# What a Streptomyces YjbR-family protein asks of a nanobody

On one exposed loop of this target, a phenylalanine sits between a proline and a threonine, its greasy ring within reach of a binder. Around it lie a few strand residues, mostly apolar, and a second loop that carries charge. The target is an MmcQ/YjbR family DNA-binding protein from Streptomyces, and the sequence shown may be one domain of it. The binder is a nanobody.

Target sequence: MSASGDRLQDTARRAALALPDVSHGYPFTPGLDVYKVAGKVFLIVTDDPDEQIITVKCEPEHARAHVRGYASITPGRYLDKRHWISLGPGPGITERLITDAVEDSYDLVAERLPRPAPRVRRARRRRVVPEPPADPRRLRQGQ

Starting nanobody: QVQLQESGGGLVQAGGSLRLSCAASGNTFSDNMMGWYRQAPGKEREFVAAITDGGRTNYADSVKGRFTISRDNAKNTVYLQMNSLKPEDTAVYYCASGFGEYWGQGTQVTVSS

Predicted complex (target, then binder):
Amino acid sequence: MSASGDRLQDTARRAALALPDVSHGYPFTPGLDVYKVAGKVFLIVTDDPDEQIITVKCEPEHARAHVRGYASITPGRYLDKRHWISLGPGPGITERLITDAVEDSYDLVAERLPRPAPRVRRARRRRVVPEPPADPRRLRQGQ
Amino acid sequence: QVQLQESGGGLVQAGGSLRLSCAASGNTFSDNMMGWYRQAPGKEREFVAAITDGGRTNYADSVKGRFTISRDNAKNTVYLQMNSLKPEDTAVYYCASGFGEYWGQGTQVTVSS
Repeated sequence: MSASGDRLQDTARRAALALPDVSHGYPFTPGLDVYKVAGKVFLIVTDDPDEQIITVKCEPEHARAHVRGYASITPGRYLDKRHWISLGPGPGITERLITDAVEDSYDLVAERLPRPAPRVRRARRRRVVPEPPADPRRLRQGQ
Repeated sequence: QVQLQESGGGLVQAGGSLRLSCAASGNTFSDNMMGWYRQAPGKEREFVAAITDGGRTNYADSVKGRFTISRDNAKNTVYLQMNSLKPEDTAVYYCASGFGEYWGQGTQVTVSS
């Protein structure tokens, strides 16, 4: 366990909980804290002191670029390696990068429904209240 | 993009066993965590078991020690071996992928006393 791994995971959790309509919990394994919007996963925090990573959705071209550009970014654990990346602590893994990765993943997942209006990144002002996961139900799009 | 089909459900006496299978289609089955859920009449769907892409497993407390999840990546199939079945195990069992983004149609398991 390291302070930089704790900071990475705390940063990711804070970023996720600041977004609207987020729920989280441990629906599959006790070591994976899974964050969802509209019933869809956008962030996984690995609660293992020997593997302090986060896993987020990313467009395939951007995912490949991240893996090439950062020593501690790898193809995503647990899910489709083309669309998911895992971030560990390391060179260049700043709080801004982590926050952007979480928000971008959320936007990709929330935009899976047909939506004509463009989104505005980081203009969100809503407070998210964490909830235990219940079941894979759709969340409302009130944002 | 993932299609899931369960099989192996049926009627069995308490104390008996069943093996459920879930055939998956899709390019990335071996990358995906797979799981089993169940839903009894009038109840919410509940977690039963999960297996990661690396083979790590997890179970709901109510089935631990009785049920075993496994996968065969060459056959794109995940299994649930259910032993020492109890009437409270009666439910429709669903296979799931992508942390619940893709679901099968379900297979009925009925355990009679």

Structures and outcomes here are computed, not measured: each effect rests on how a structure prediction model scores the interface. Whether any of these designs really binds is unknown. Numbering runs sequentially along each chain, so it does not follow antibody schemes.

The phenylalanine is the target's F28. In the starting model, the binder's M33, Y37, F47, A50 and F99 all touch it. F99, in CDR3, also reaches the target's L32, V34, V41, I44, Y78 and L79. At the edge, the binder's D31, N32 and D53 face the target's second loop, Y78 to K81. Each trial below changes the baseline, meaning the best design so far.

## Trial 1: A50Y

The replacement A50Y, in CDR2, is predicted to be deleterious, so the baseline stays. A50 is a small side chain resting against the target's F28. The model finds no reliable placement for Y50, so there are no new contacts to read. A likely reason is size: tyrosine may need more room than alanine leaves beside F28.

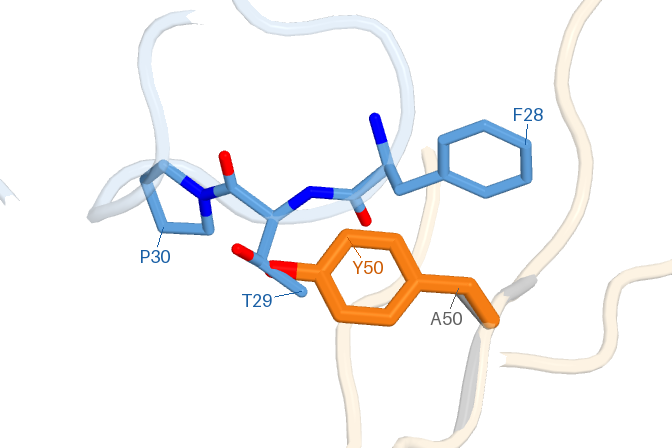
A50Y laid onto the earlier design's pose, near the target's F28, T29 and P30, with the old side chain gray, the new one orange and the target's residues blue. In every panel, a dashed line is a polar contact in that particular model; some don't hold up in repeat predictions, and the text doesn't count them.

## Trial 2: M33F

M33F, in CDR1, is disfavored by the calculation, and the baseline is kept. M33 lies against the target's F28, T29 and L32, while its backbone hydrogen-bonds with the backbone of Y78. With F33 the predicted pose is too uncertain to show what replaces these contacts. Phenylalanine is also apolar, so the trouble may lie in its bulkier, stiffer shape.

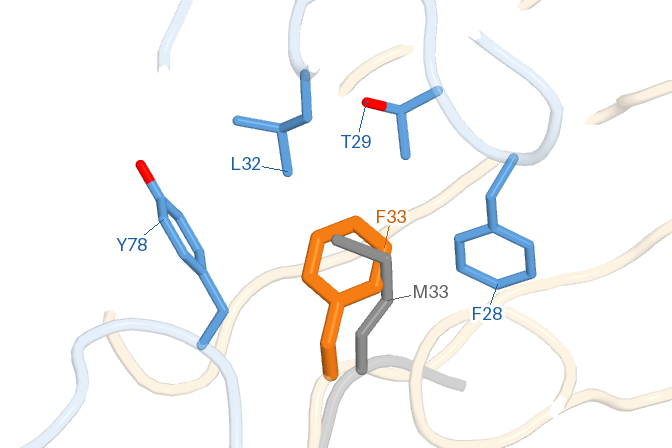
M33F beside the target's F28, T29, L32 and Y78.

## Trial 3: N32I

With N32I, also in CDR1, the design is less likely to bind, by the model, and the baseline does not change. The side chain of N32 hydrogen-bonds to the backbone of the target's D80. No trustworthy pose emerges for I32. Isoleucine's side chain cannot form hydrogen bonds, which probably explains at least part of the loss.

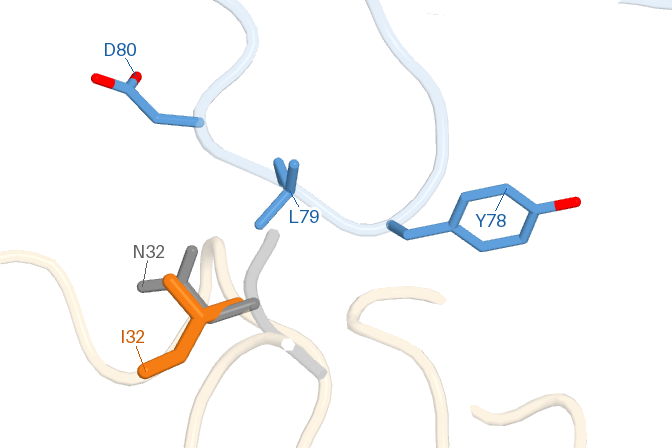
N32I beside the target's Y78, L79 and D80.

## Trial 4: D31F

The replacement D31F is predicted to impair binding, leaving the baseline as it was. D31, in CDR1, shares a backbone hydrogen bond with the target's L79 and rests against K81, though its negative charge also sits near that of D80. The model does not place F31 with any confidence. Losing a negative charge beside the positive K81 may outweigh any relief from moving away from D80.

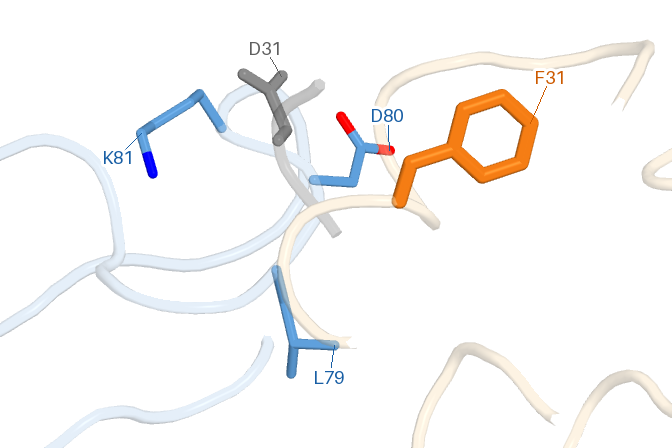
D31F laid onto the earlier design's pose, near the target's L79, D80 and K81.

## Trial 5: D53W

Predicted binding is weaker with D53W, in CDR2, and the baseline stands. D53 forms a salt bridge with the target's K81. W53 has no dependable position in the model. Tryptophan carries no charge, so it cannot restore that salt bridge, and this is the likeliest cost.

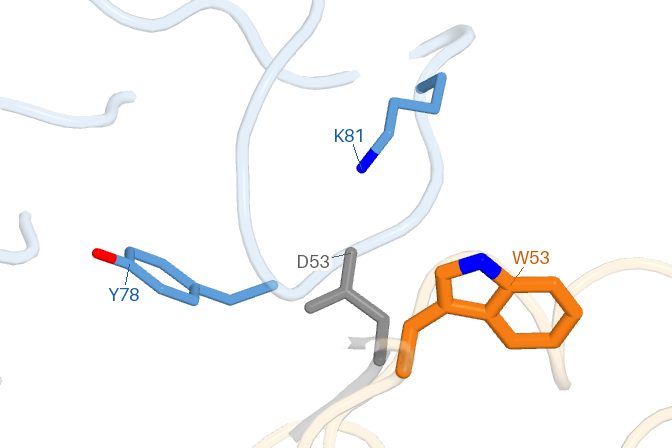
D53W laid onto the earlier design's pose, near the target's Y78 and K81.

## Trial 6: G35R

G35R is predicted to be deleterious, and the baseline carries on unchanged. G35, at the end of CDR1, makes only slight contact with the target's F28. The model leaves the position of R35 unresolved. A long, charged side chain is probably a poor match for a tight spot next to an apolar ring.

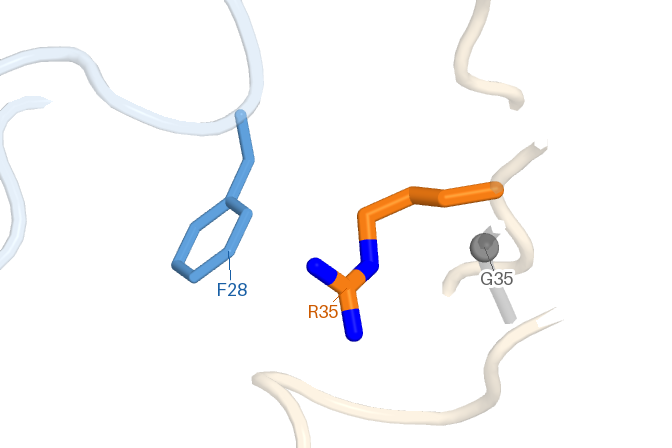
G35R beside the target's F28.

## Trial 7: D53Y

The calculation disfavors D53Y, so the baseline remains. The contact at stake is again the salt bridge from D53 to the target's K81, and Y53 cannot be placed reliably. Tyrosine is polar at its tip but normally uncharged, so it would not be expected to replace an ionic pairing with lysine.

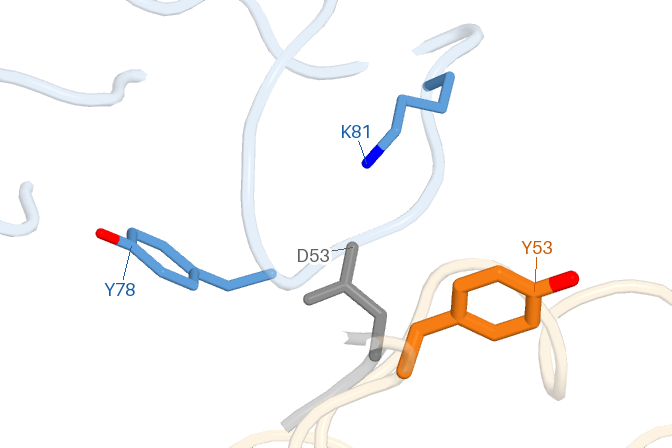
D53Y laid onto the earlier design's pose, near the target's Y78 and K81.

## Trial 8: N58F

N58F, in CDR2, is predicted to improve binding and becomes part of the baseline. N58 had hydrogen-bonded through its side chain to the backbone of the target's F28 and rested against T29 and P30. F58 gives all that up and only grazes L32. The gains appear elsewhere: the binder's M33 and T52 now lie against the target's Y78, and D53 hydrogen-bonds to Y78's backbone. Those new contacts may account for the benefit, since F58 itself touches so little.

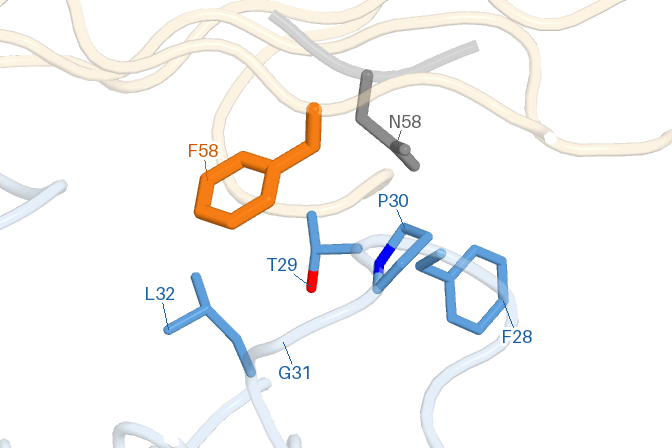
N58F beside the target's F28, T29, P30, G31 and L32.

## Trial 9: D53A

Predicted binding is much weaker with D53A, and the baseline is retained. In that baseline, D53 has both its salt bridge with the target's K81 and a hydrogen bond to the backbone of Y78. The model offers no reliable pose for A53. Alanine's side chain can make neither interaction, which plausibly explains the large drop.

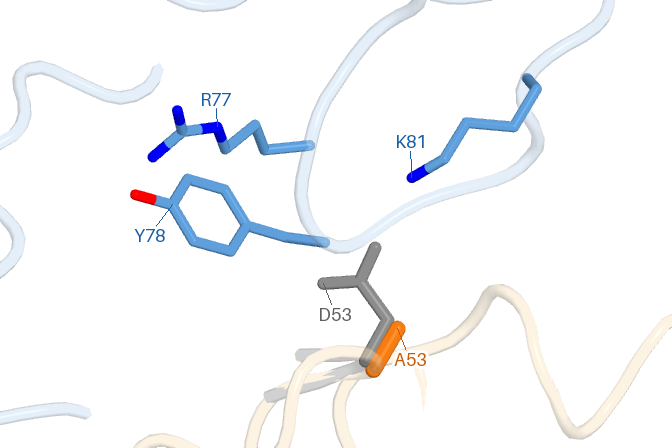
D53A laid onto the earlier design's pose, near the target's R77, Y78 and K81.

## Trial 10: G98K

The replacement G98K, in CDR3, is favored by the calculation and joins the baseline. G98 had only a faint touch on the target's V41 and L79, whereas K98 lies firmly against L79. The change has costs: D31 loses its backbone hydrogen bond with L79, and D53 loses its bond to Y78's backbone. D31 also moves out of close range of the like-charged D80. The carbon chain of lysine may be what suits the apolar L79.

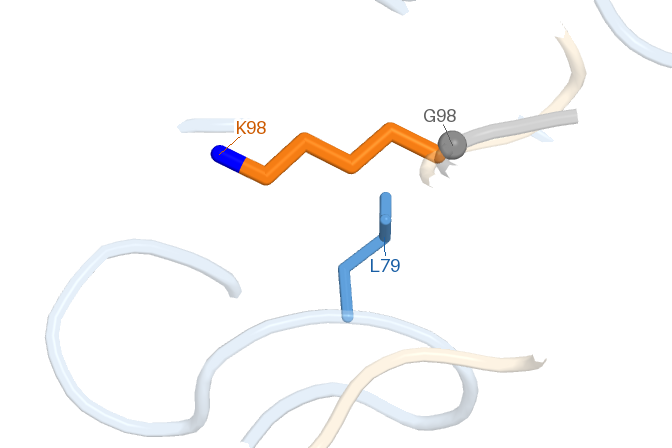
G98K near the target's L79, with the old binder laid onto the new pose.

## Trial 11: F99M

F99M is predicted to be deleterious, and the baseline holds. F99 is the CDR3 residue in the middle of the apolar patch. M99 keeps the target's F28, V41, I44 and Y78, along with the backbone hydrogen bond to K36, but loses L32, V34 and L79. The pose shifts too, and the binder's Y37 drops its hydrogen bond to the backbone of P27. Methionine is apolar but has no aromatic ring, so it may fill this patch less completely.

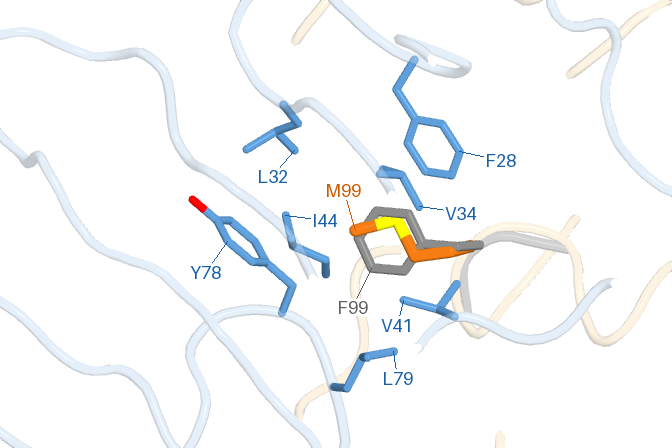
F99M near the target's F28, L32, V34, V41, I44, Y78 and L79, with the old binder laid onto the new pose.

## Trial 12: A50R

A50R is strongly disfavored by the calculation, and the baseline stays put. R50 gains contacts on paper: it hydrogen-bonds to the target's T29 and to the backbone of P30, and it lies against T29 and L32. Meanwhile Y37 loses its hydrogen bond to P27's backbone, R56 its salt bridge with D48, and F58 its contact with T29. Crowding by a large, charged side chain may cost more than the new bonds return.

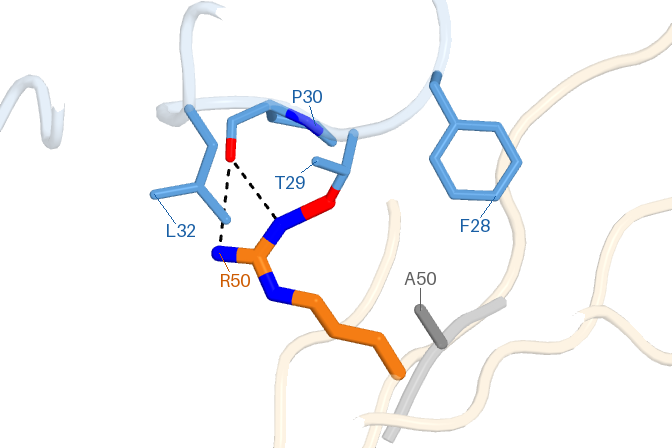
A50R beside the target's F28, T29, P30 and L32.

## Trial 13: F99L

With F99L, the design is far less likely to bind, by the model, so the baseline is unchanged. L99 still meets the target's F28, V41, I44 and L79, but contact with L32, V34 and Y78 is gone, as is the backbone hydrogen bond to K36. Leucine is apolar but smaller than phenylalanine and not aromatic, which probably leaves part of the patch uncovered.

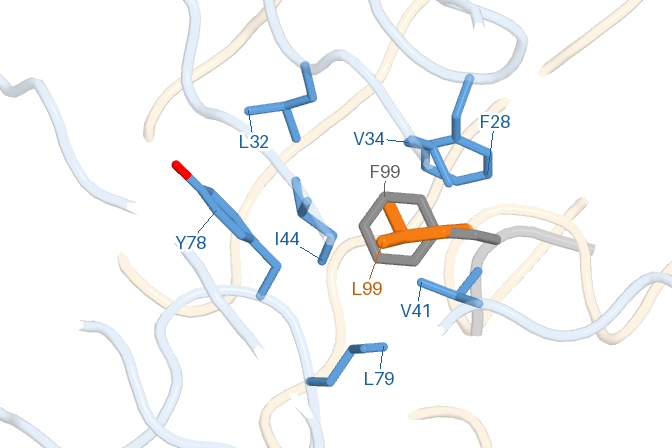
F99L beside the target's F28, L32, V34, V41, I44, Y78 and L79.

## Trial 14: G54D

G54D, in CDR2, is predicted to be beneficial and enters the baseline. Neither G54 nor D54 has a lasting contact with the target. Around it, the binder's R56 exchanges its salt bridge with the target's D48 for a place against R77, a residue of like charge. D31 comes near D80 again, and Y37 loses its hydrogen bond to P27's backbone. These contacts do not explain the gain.

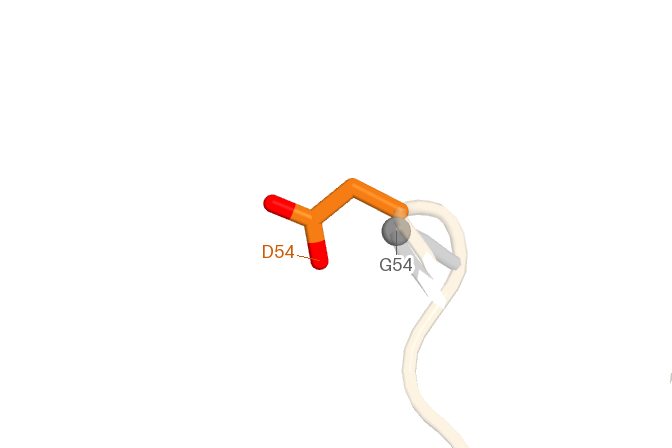
G54D, with no target residue close enough to be drawn.

## Trial 15: D31Y

D31Y is predicted to impair binding severely, and the baseline is kept. D31 now rests against the target's D80 and K81 and hydrogen-bonds to K81's backbone, despite the like charge of D80. Y31 merely brushes Y78, L79 and D80. The pose shifts: M33 and A50 gain contact with F28, but M33 leaves L32, F47 leaves P30, and Y37 loses its hydrogen bond to F28's backbone. As with D31F, an aromatic ring brings no negative charge to set beside K81.

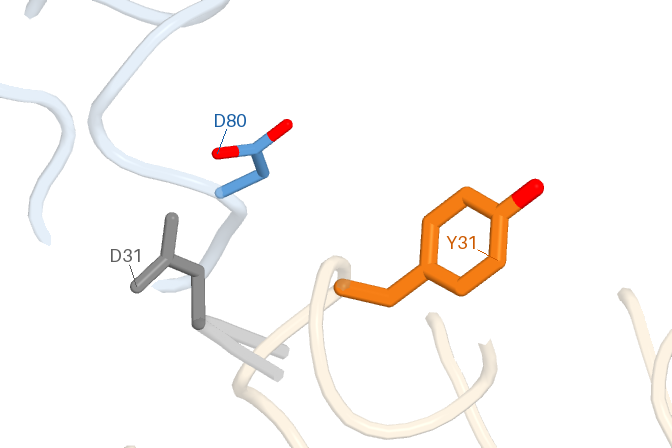
D31Y near the target's D80, with the old binder laid onto the new pose.

## The final design

The best design carries N58F, G98K and G54D, and is predicted to be far better than the start. The model's confidence in its interface is only moderate.

Final nanobody: QVQLQESGGGLVQAGGSLRLSCAASGNTFSDNMMGWYRQAPGKEREFVAAITDDGRTFYADSVKGRFTISRDNAKNTVYLQMNSLKPEDTAVYYCASKFGEYWGQGTQVTVSS

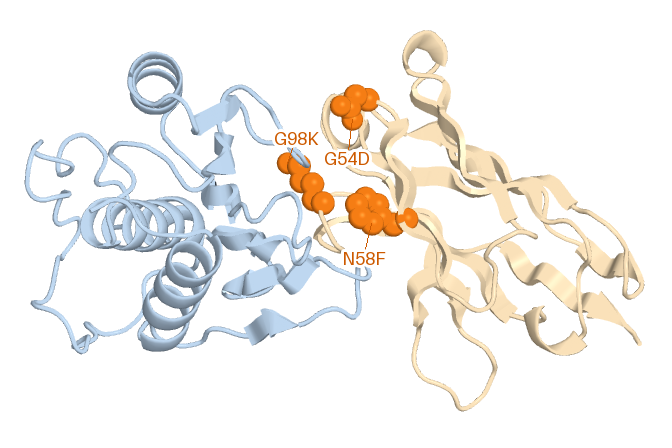
The whole final complex, with the target in pale blue, the binder in pale orange and the side chains that differ from the start as orange spheres.

## What this target wants from a binder

The predictions favor an aromatic anchor in the apolar patch. At position 99, phenylalanine spans the target's F28, L32, V34, V41, I44, Y78 and L79, and neither methionine nor leucine matches it.

At the charged edge they favor acids. D53 pairs with K81, and tryptophan, tyrosine and alanine all fare worse there. D31 also faces K81, and both aromatic replacements are disfavored. At position 32, the one alternative tried suggests keeping a side chain that can hydrogen-bond to D80's backbone.

Close to F28, small residues are favored at 50 and 35, where the larger side chains tried all score worse, even when arginine at 50 finds new hydrogen bonds. Methionine at 33 is preferred to phenylalanine.

Three positions leave room for change. Phenylalanine at 58 is favored, perhaps through contacts it allows elsewhere. Lysine at 98 is favored, probably by covering L79. Aspartate at 54 is favored for reasons the contacts do not show, so it is the least certain guide to other designs.

What the predictions advise against is bulk beside F28, loss of negative charge near K81, and a smaller or non-aromatic residue at the center of the patch.